# Substitutions in a minibinder against adenosylmethionine decarboxylase

The target is adenosylmethionine decarboxylase from Vibrionaceae.

Target sequence: MDSRGYHYLIDIKTESPHLNNEKALKDNFNDILNESEFNVVGFLDKKFEGGGGGVTGVFLLSESHLSYHTYPENNYISIDLYTCGKEPKNEDLNKIKIAFSPIEKINISRVERGINGTETKTS

Starting binder sequence: SMEKLNKEELLELAYKLYDELGFEYDKNGEPDYDDMAFIIAQNLVKQGLTEEEKEKQIKEISKEFPEGFYEILKEFYKGVKKVMAQ

Here is the predicted structure of the unmutated complex.
């Protein structure tokens, strides 16, 4: 068991009116993160011209990062939360679901990161 | 007028949406109650019921789930209602 990280990949199709709103996106994620066990260290975003005014944002966390990319023209946001230690709690994920209500579709994938041996298990 | 669902119809819709979203059931065949509460709350906020009627539905629906679901559903409803009003 080598160094471990966990990558939460969150994809949401949503009727939220805030997908092109830099401030609302930042404030919502900042509030969620400040109520979590994660510690915000820095933040950077950019709104892109074209499409519906998609926004990319990245929070630097003490031992992690959270990023998001919005596609307002597709009613879609992708969210990446990579951690090197503690994982998000259910209540952290629930706040994300609430923040993007009403949700039409959501997928959350958890990917374990790290270097493991390439051994094949025998029966 | 806005769509109105009775308790049984709302529950049926909630399970349909739970399955369509690909959420899993545990080894006992039970749904994840946070996800179920979120789905119910989201659809209840959309209904053309009064707040008193919605509170009554929250109480009645919660009887179909283990103890504690009422509090979970109330918290989700409050949060979803606030966000969708913006």
């Amino acid at each position: 068991m080598d160094s471990r990280g966990y990558h939460y990949l969150i994809d949401i199709k949503t009727e939220s009116p805030h997908l092109n709103n830099e401030k609302a996106l930042k404030d919502n994620f900042n509030d969620i993160l400040n109520e979590s066990e994660f510690n915000v260290v820095g933040f950077l975003d950019k709104k892109f011209e074209g499409g519906g005014g998609g926004v990319t944002g990245v929070f630097l966390l003490s031992e992690s990062h959270l990023s998001y990319h919005t596609y307002p023209e597709n009613n879609y946001i992708s969210i990446d939360l990579y951690t090197c230690g503690k994982e998000p709690k259910n209540e952290d994920l629930n706040k994300i679901k609430i923040a993007f209500s009403p949700i039409e579709k959501i997928n959350i994938s958890r990917v374990e990161r790290g270097i493991n041996g390439t051994e094949t298990k025998t029966s | 007028s806005m769509e109105k669902l009775n308790k049984e119809e709302l529950l049926e819709l909630a399970y349909k949406l739970y399955d369509e979203l690909g959420f899993e059931y545990d080894k006992n065949g039970e749904p994840d109650y946070d996800d179920m509460a979120f789905i119910i709350a989201q659809n209840l906020v959309k209904q053309g019921l009064t707040e008193e009627e919605k509170e009554k539905q929250i109480k009645e629906i919660s009887k179909e789930f283990p103890e504690g679901f009422y509090e979970i559903l109330k918290e989700f409803y409050k949060g979803v209602k606030k966000v969708m009003a913006q």

All structures and binding outcomes here are computed predictions, not measurements.

## D35N, F38D and F76V

In the starting binder, D35 on helix 2 forms a salt bridge with target K97, nearby F38 rests against target K97 and I103, and F76 on helix 4 meets target N94 and I98. Modeling suggests that making D35N, F38D and F76V together greatly loosens binding. No reliable pose emerges, plausibly because two aromatic rings and a charge pair vanish at once. The starting binder remains the working design.

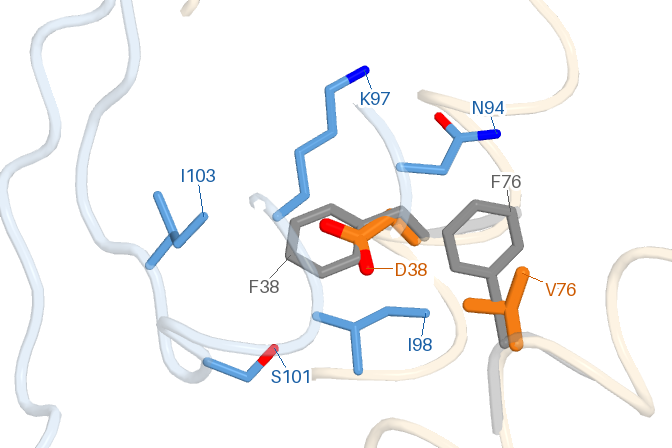
F38D and F76V, overlaid on the earlier pose, with old side chains gray, new ones orange, and target N94, K97, I98, S101 and I103 blue. Each close-up shows one of several predicted models, with close polar atoms joined by dashes; the text counts only contacts that most of the models share.

## D35W

D35W replaces the binder's salt bridge partner for target K97 with a large aromatic residue. This variant outperforms the working design in predicted binding and is carried forward. W35 lies against target K97 and I106, and binder F76 also reaches K97. The added nonpolar contact may outweigh losing the salt bridge, binder F23's contact with target I106 and binder D34's hydrogen bond to target N94.

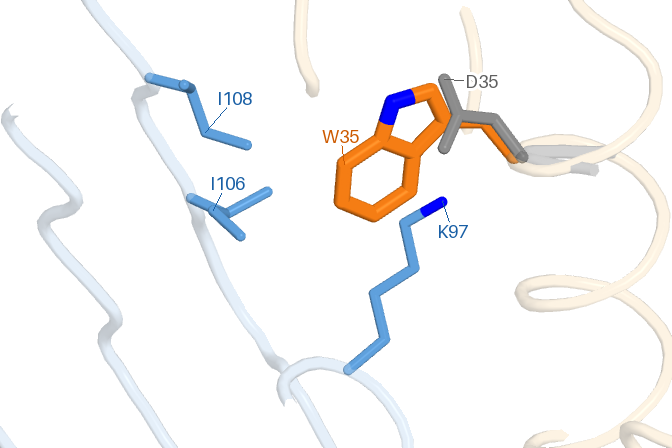
D35W beside target K97, I106 and I108.

## K46H

Binder K46, on helix 2, leans on target P102. Set against the working design, the K46H variant is predicted to be far inferior. Histidine only grazes P102, and binder V83 loses target A99. The shorter side chain probably lacks lysine's reach.

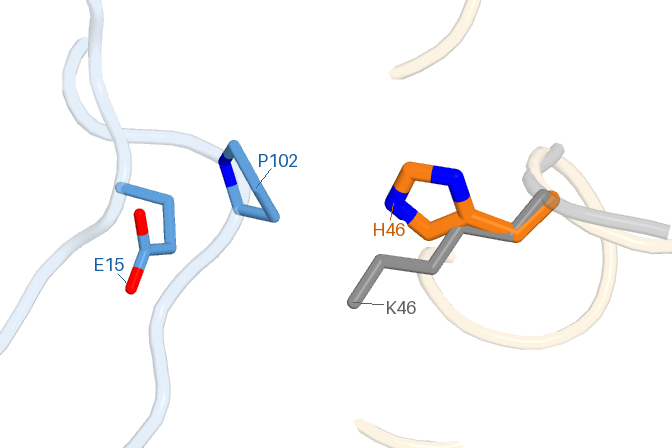
K46H with target E15 and P102.

## V83T

Binder V83, on helix 4, contacts target I98 and A99. Once V83T is made, the modeled interaction is strengthened, and the substitution is kept. Threonine is close to valine in size but adds a hydroxyl. Its new hydrogen bond to the backbone of target I98 likely explains the gain, although binder M84 loses target S101.

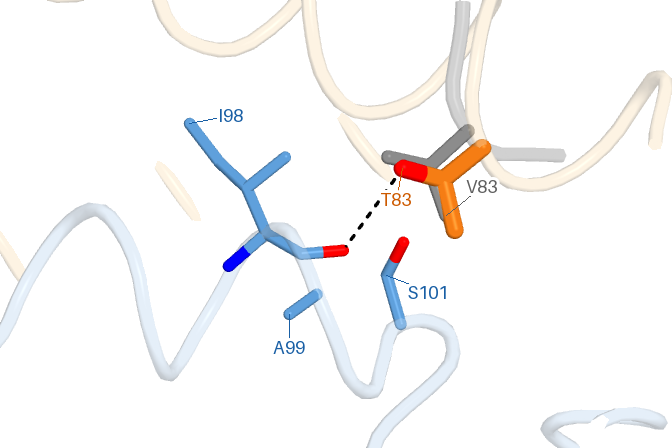
V83T next to target I98, A99 and S101.

## E24Q

Binder E24 sits in a loop without lasting target contact. The modeled complex suggests that E24Q leaves binding about the same, so E24 stays. Glutamine makes no lasting contact either, suggesting that this charge matters little.

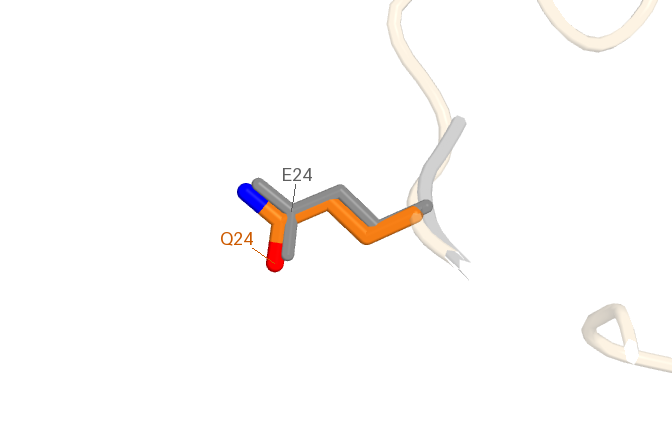
E24Q, with no target residue close enough to draw.

## D34E

Binder D34, on helix 2, only brushes target N90, N94 and K97. The binder carrying D34E underperforms the working design in predicted binding. The longer glutamate gains a hydrogen bond to N94, so the contacts do not explain the decline.

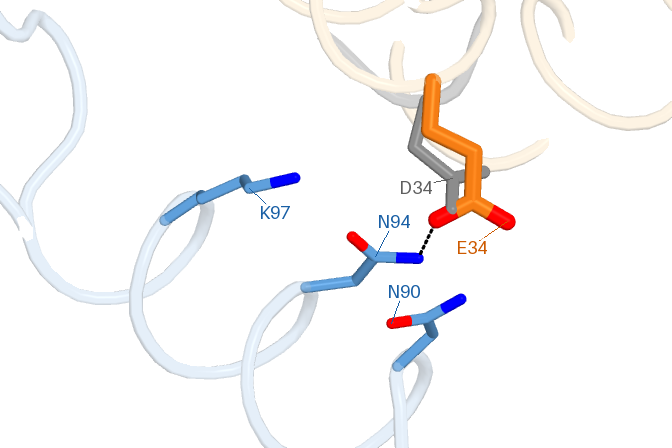
D34E near target N90, N94 and K97.

## D34T, F38N and T83A

These substitutions alter binder D34, which skims the target, F38, which contacts target K97, S101 and I103, and T83, which bonds to the backbone of target I98. Compared with the working design, predicted binding is far inferior. The binder cannot be placed reliably. Losing both the ring and the hydroxyl at 83 is a likely cause, though neither is isolated.

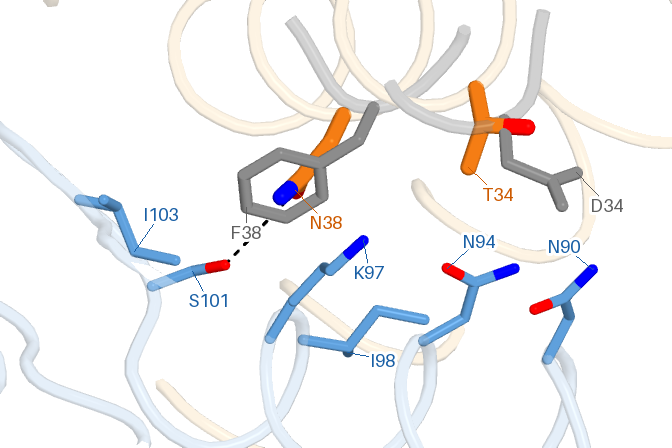
F38N and D34T with target N90, N94, K97, I98, S101 and I103.

## K63E

Binder K63, on helix 3, has no persistent target partner. With K63E made, the computed interaction is essentially preserved, and the working design is unchanged. Glutamate also finds no partner, which probably makes the charge reversal harmless.

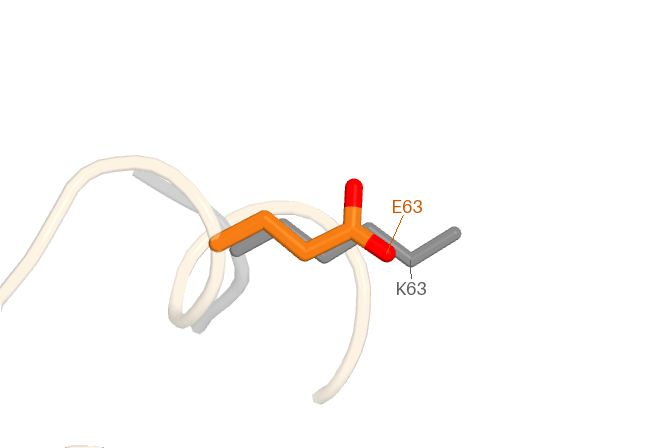
K63E, with no target residue nearby.

## Q57R

Binder Q57, also on helix 3, does not engage the target. The modeled complex suggests that Q57R loosens binding sharply. Arginine forms no stable target contact either, leaving the loss unexplained.

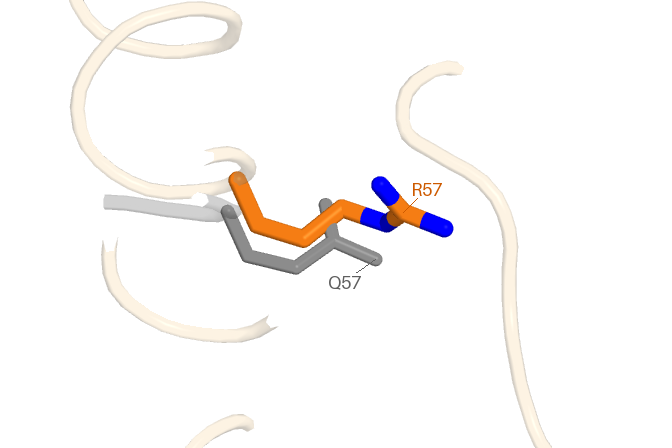
Q57R, too far from the target for its residues to appear.

## L73F

Binder L73 lies on helix 4 without sustained target contact. The binder carrying L73F roughly matches the working design in predicted binding and is not adopted. The larger ring apparently adds nothing to the interface.

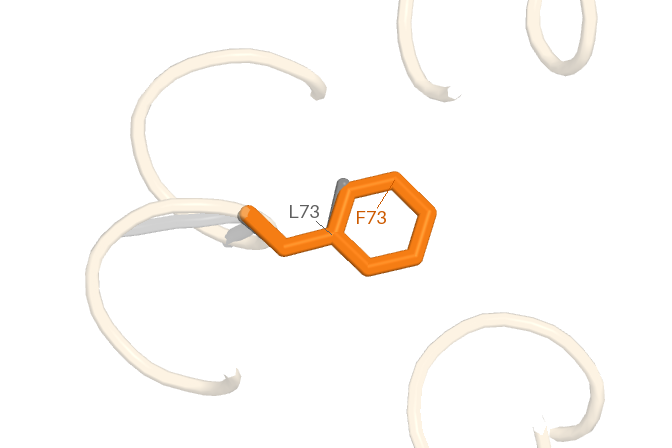
L73F, with no target residue in range.

## L21I, W35D and K56E

Binder L21, on helix 1, touches target K105, W35 covers target K97 and I106, and K56, on helix 3, has no regular target contact. Set against the working design, the variant with L21I, W35D and K56E shows superior predicted binding, and all three are carried forward.

I21 contacts target I103, K105 and I106, and its backbone hydrogen-bonds to that of I106. D35 restores the salt bridge to target K97. Binder F23 gains target K97 as binder F76 loses it, binder F38 gains target I98, and binder D34 again bonds to target N94. The β-branched isoleucine may fit the target strand especially well, but no variant separates the three substitutions.

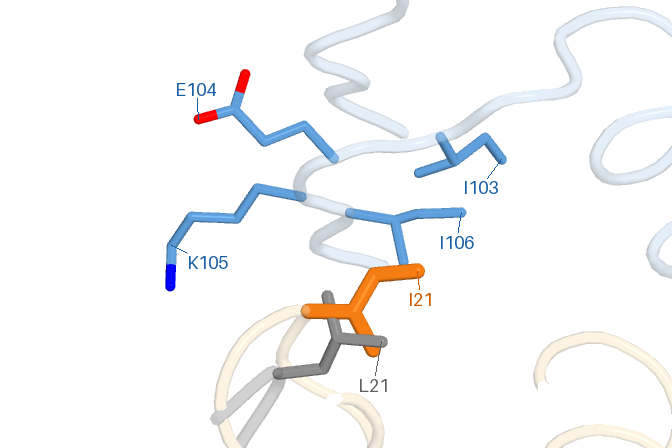
L21I alongside target I103, E104, K105 and I106.

## V80L

Binder V80, on helix 4, sits against target S101. Once V80L is made, the predicted interaction is severely undermined. Leucine meets target I98 instead, while binder I21, F38 and K46 lose their side-chain fit with target I106, I98 and P102, respectively. The extra bulk seems to shift the whole interface.

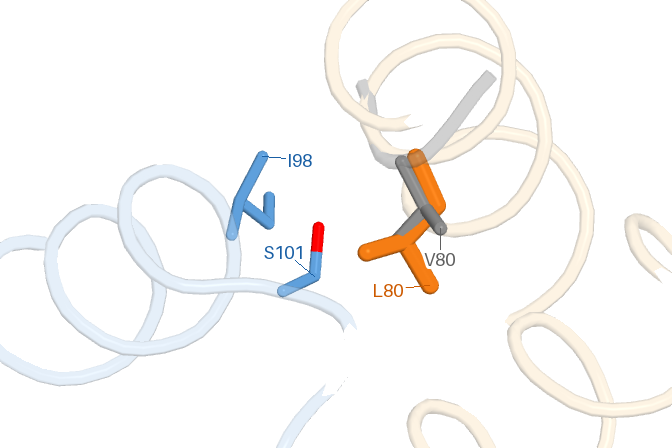
V80L with target I98 and S101.

## D35K

D35K reverses the charge of the binder residue paired with target K97. Modeling suggests that it loosens binding drastically. No dependable pose results, consistent with repulsion between two lysines where aspartate offers an opposite charge and tryptophan a broad contact surface.

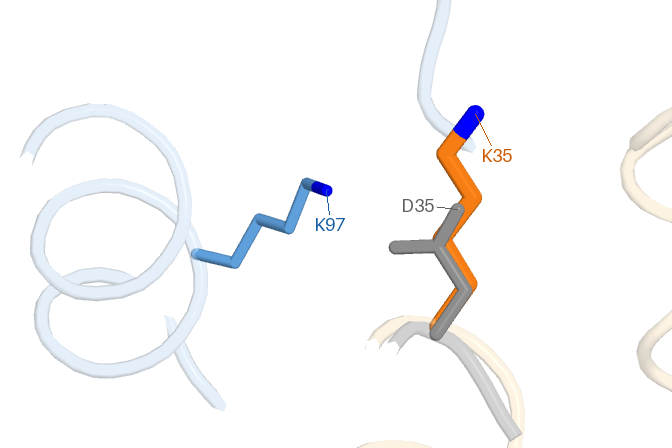
D35K, overlaid on the earlier pose, near target K97.

## I21F

Binder I21 fits against target I103, K105 and I106 and shares a backbone hydrogen bond with I106. The binder carrying I21F is predicted to underperform the working design. Phenylalanine touches target I103, E104 and I106 but lacks that bond, and binder F23 and F38 also lose contacts. Shape appears to matter here beyond hydrophobicity.

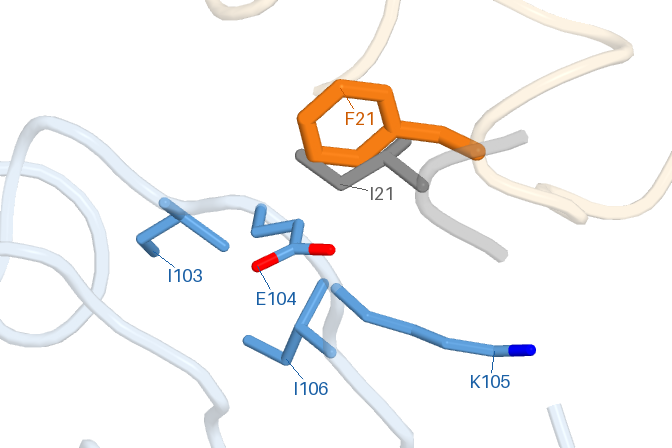
I21F beside target I103, E104, K105 and I106.

## Q42M, K46R and V80M

Binder Q42, on helix 2, contacts target P102 and I103 and hydrogen-bonds to the I103 backbone, while binder K46 and V80 touch target P102 and S101, respectively. Against the working design, the variant with Q42M, K46R and V80M has far inferior computed binding.

R46 adds a salt bridge to target E15, but M42 retains only P102, M80 moves to target I98, and binder T83 loses its hydrogen bond. Losing both bonds to the target backbone may outweigh the new charge pair, though no single substitution can be blamed.

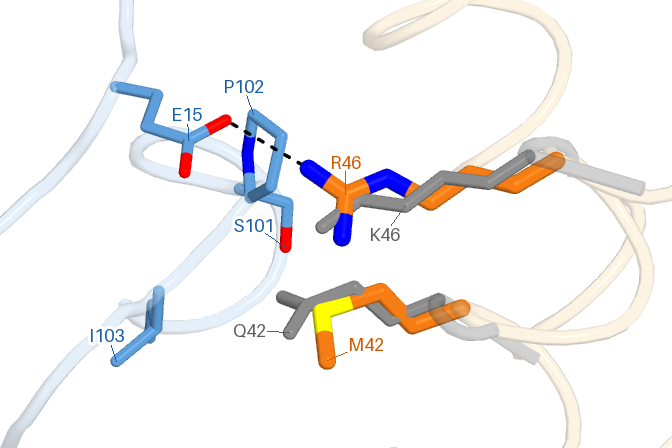
Q42M and K46R with target E15, S101, P102 and I103.

## I21Y

I21Y places a phenol ring where the binder's isoleucine meets target I103, K105 and I106. With this substitution, the modeled interaction is greatly weakened. Tyrosine bonds to the backbone of target I103 and touches target E104, but gives up K105 and I106, while binder F38 loses target I98 and S101. The ring is probably too large for the original fit.

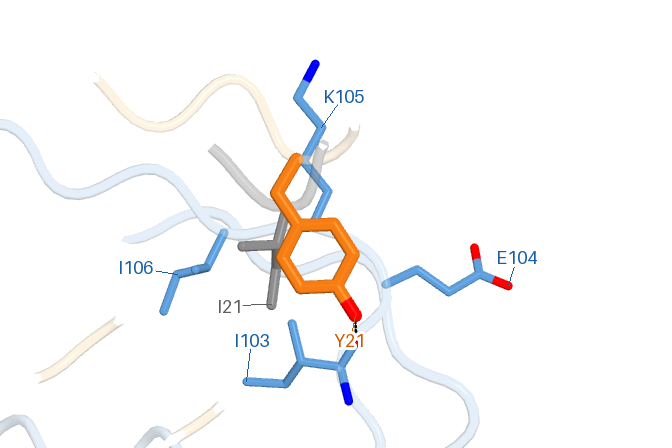
I21Y near target I103, E104, K105 and I106.

## I21K

I21K exchanges the same strand-contacting binder isoleucine for a flexible, charged residue. The modeled complex suggests much looser binding. Lysine contacts target E104 and bonds to its backbone, but all of isoleucine's contacts disappear, along with some made by binder F23 and F38. A new hydrogen bond apparently cannot replace the pairing with target I106.

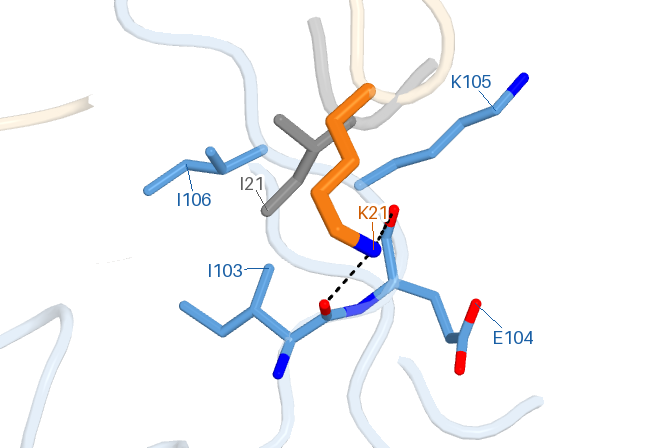
I21K with target I103, E104, K105 and I106.

## Q42V

Binder Q42 lies over target P102 and I103, bonding to the latter's backbone. The binder carrying Q42V falls short of the working design in predicted binding. Valine keeps only P102, and binder V80 shifts from target S101 to I98. Like methionine, valine cannot supply glutamine's hydrogen bond, which likely contributes.

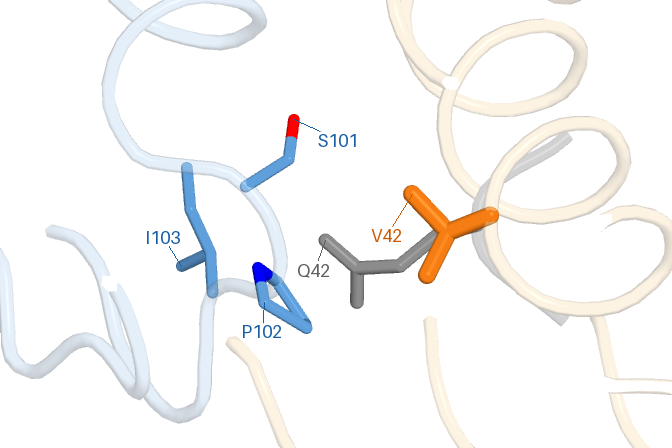
Q42V next to target S101, P102 and I103.

## G22R

Binder G22, in the loop after helix 1, makes only glancing contact with target I106. Set against the working design, the G22R variant is predicted to bind far more weakly. Arginine finds no lasting partner, binder I21 loses target K105 and its backbone bond to I106, and binder F23 loses target K97. Glycine may permit a turn that positions both neighbors.

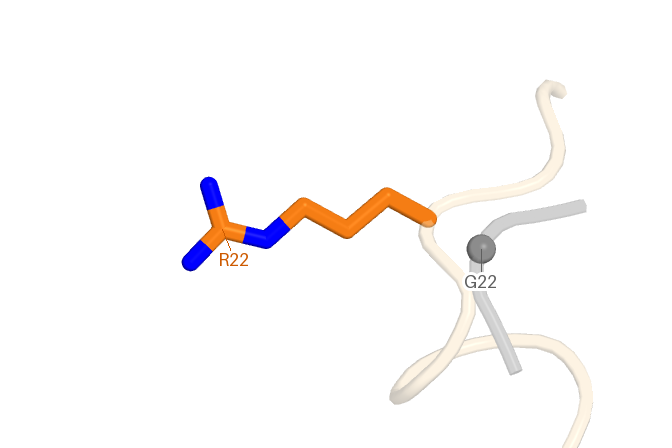
G22R, with the earlier binder overlaid on the new pose and no target residue close enough to draw.

## The final design: L21I, K56E and V83T

The best design differs from the start by L21I, K56E and V83T, with position 35 back at aspartate. Its predicted binding is far better than the starting binder's, and its interface is modeled with confidence.

Final sequence: SMEKLNKEELLELAYKLYDEIGFEYDKNGEPDYDDMAFIIAQNLVKQGLTEEEKEEQIKEISKEFPEGFYEILKEFYKGVKKTMAQ

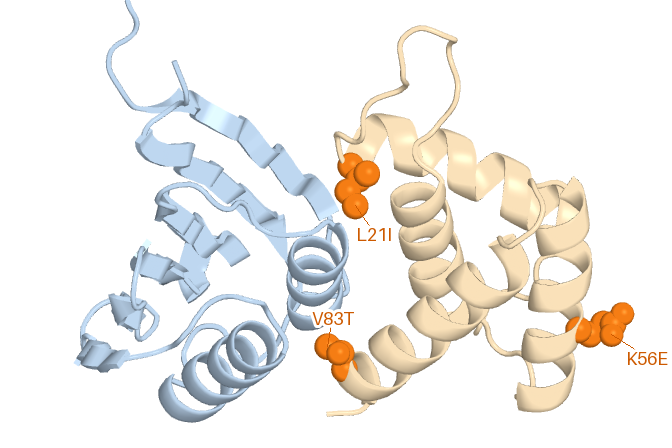
The final complex, with the target pale blue, the binder pale orange and side chains that differ from the start as orange spheres.

## What the predictions favor

The predictions favor nonpolar contact along the target from N94 to I106, secured by hydrogen bonds to its backbone. Binder F23, F38 and F76 supply aromatic surface, although none is varied alone, and binder M84 covers target S101 and P102. The bonds to the backbone come from isoleucine's main chain at binder position 21, glutamine at 42 and threonine at 83, which reach target I106, I103 and I98, respectively.

Opposite target K97, binder position 35 accepts aspartate or tryptophan, while lysine is strongly disfavored. The models also prefer glycine at binder position 22, aspartate over glutamate at 34, lysine over histidine at 46 and compact valine at 80. They argue against aromatic residues or lysine at 21, nonpolar residues at 42 and, for unclear reasons, arginine at 57.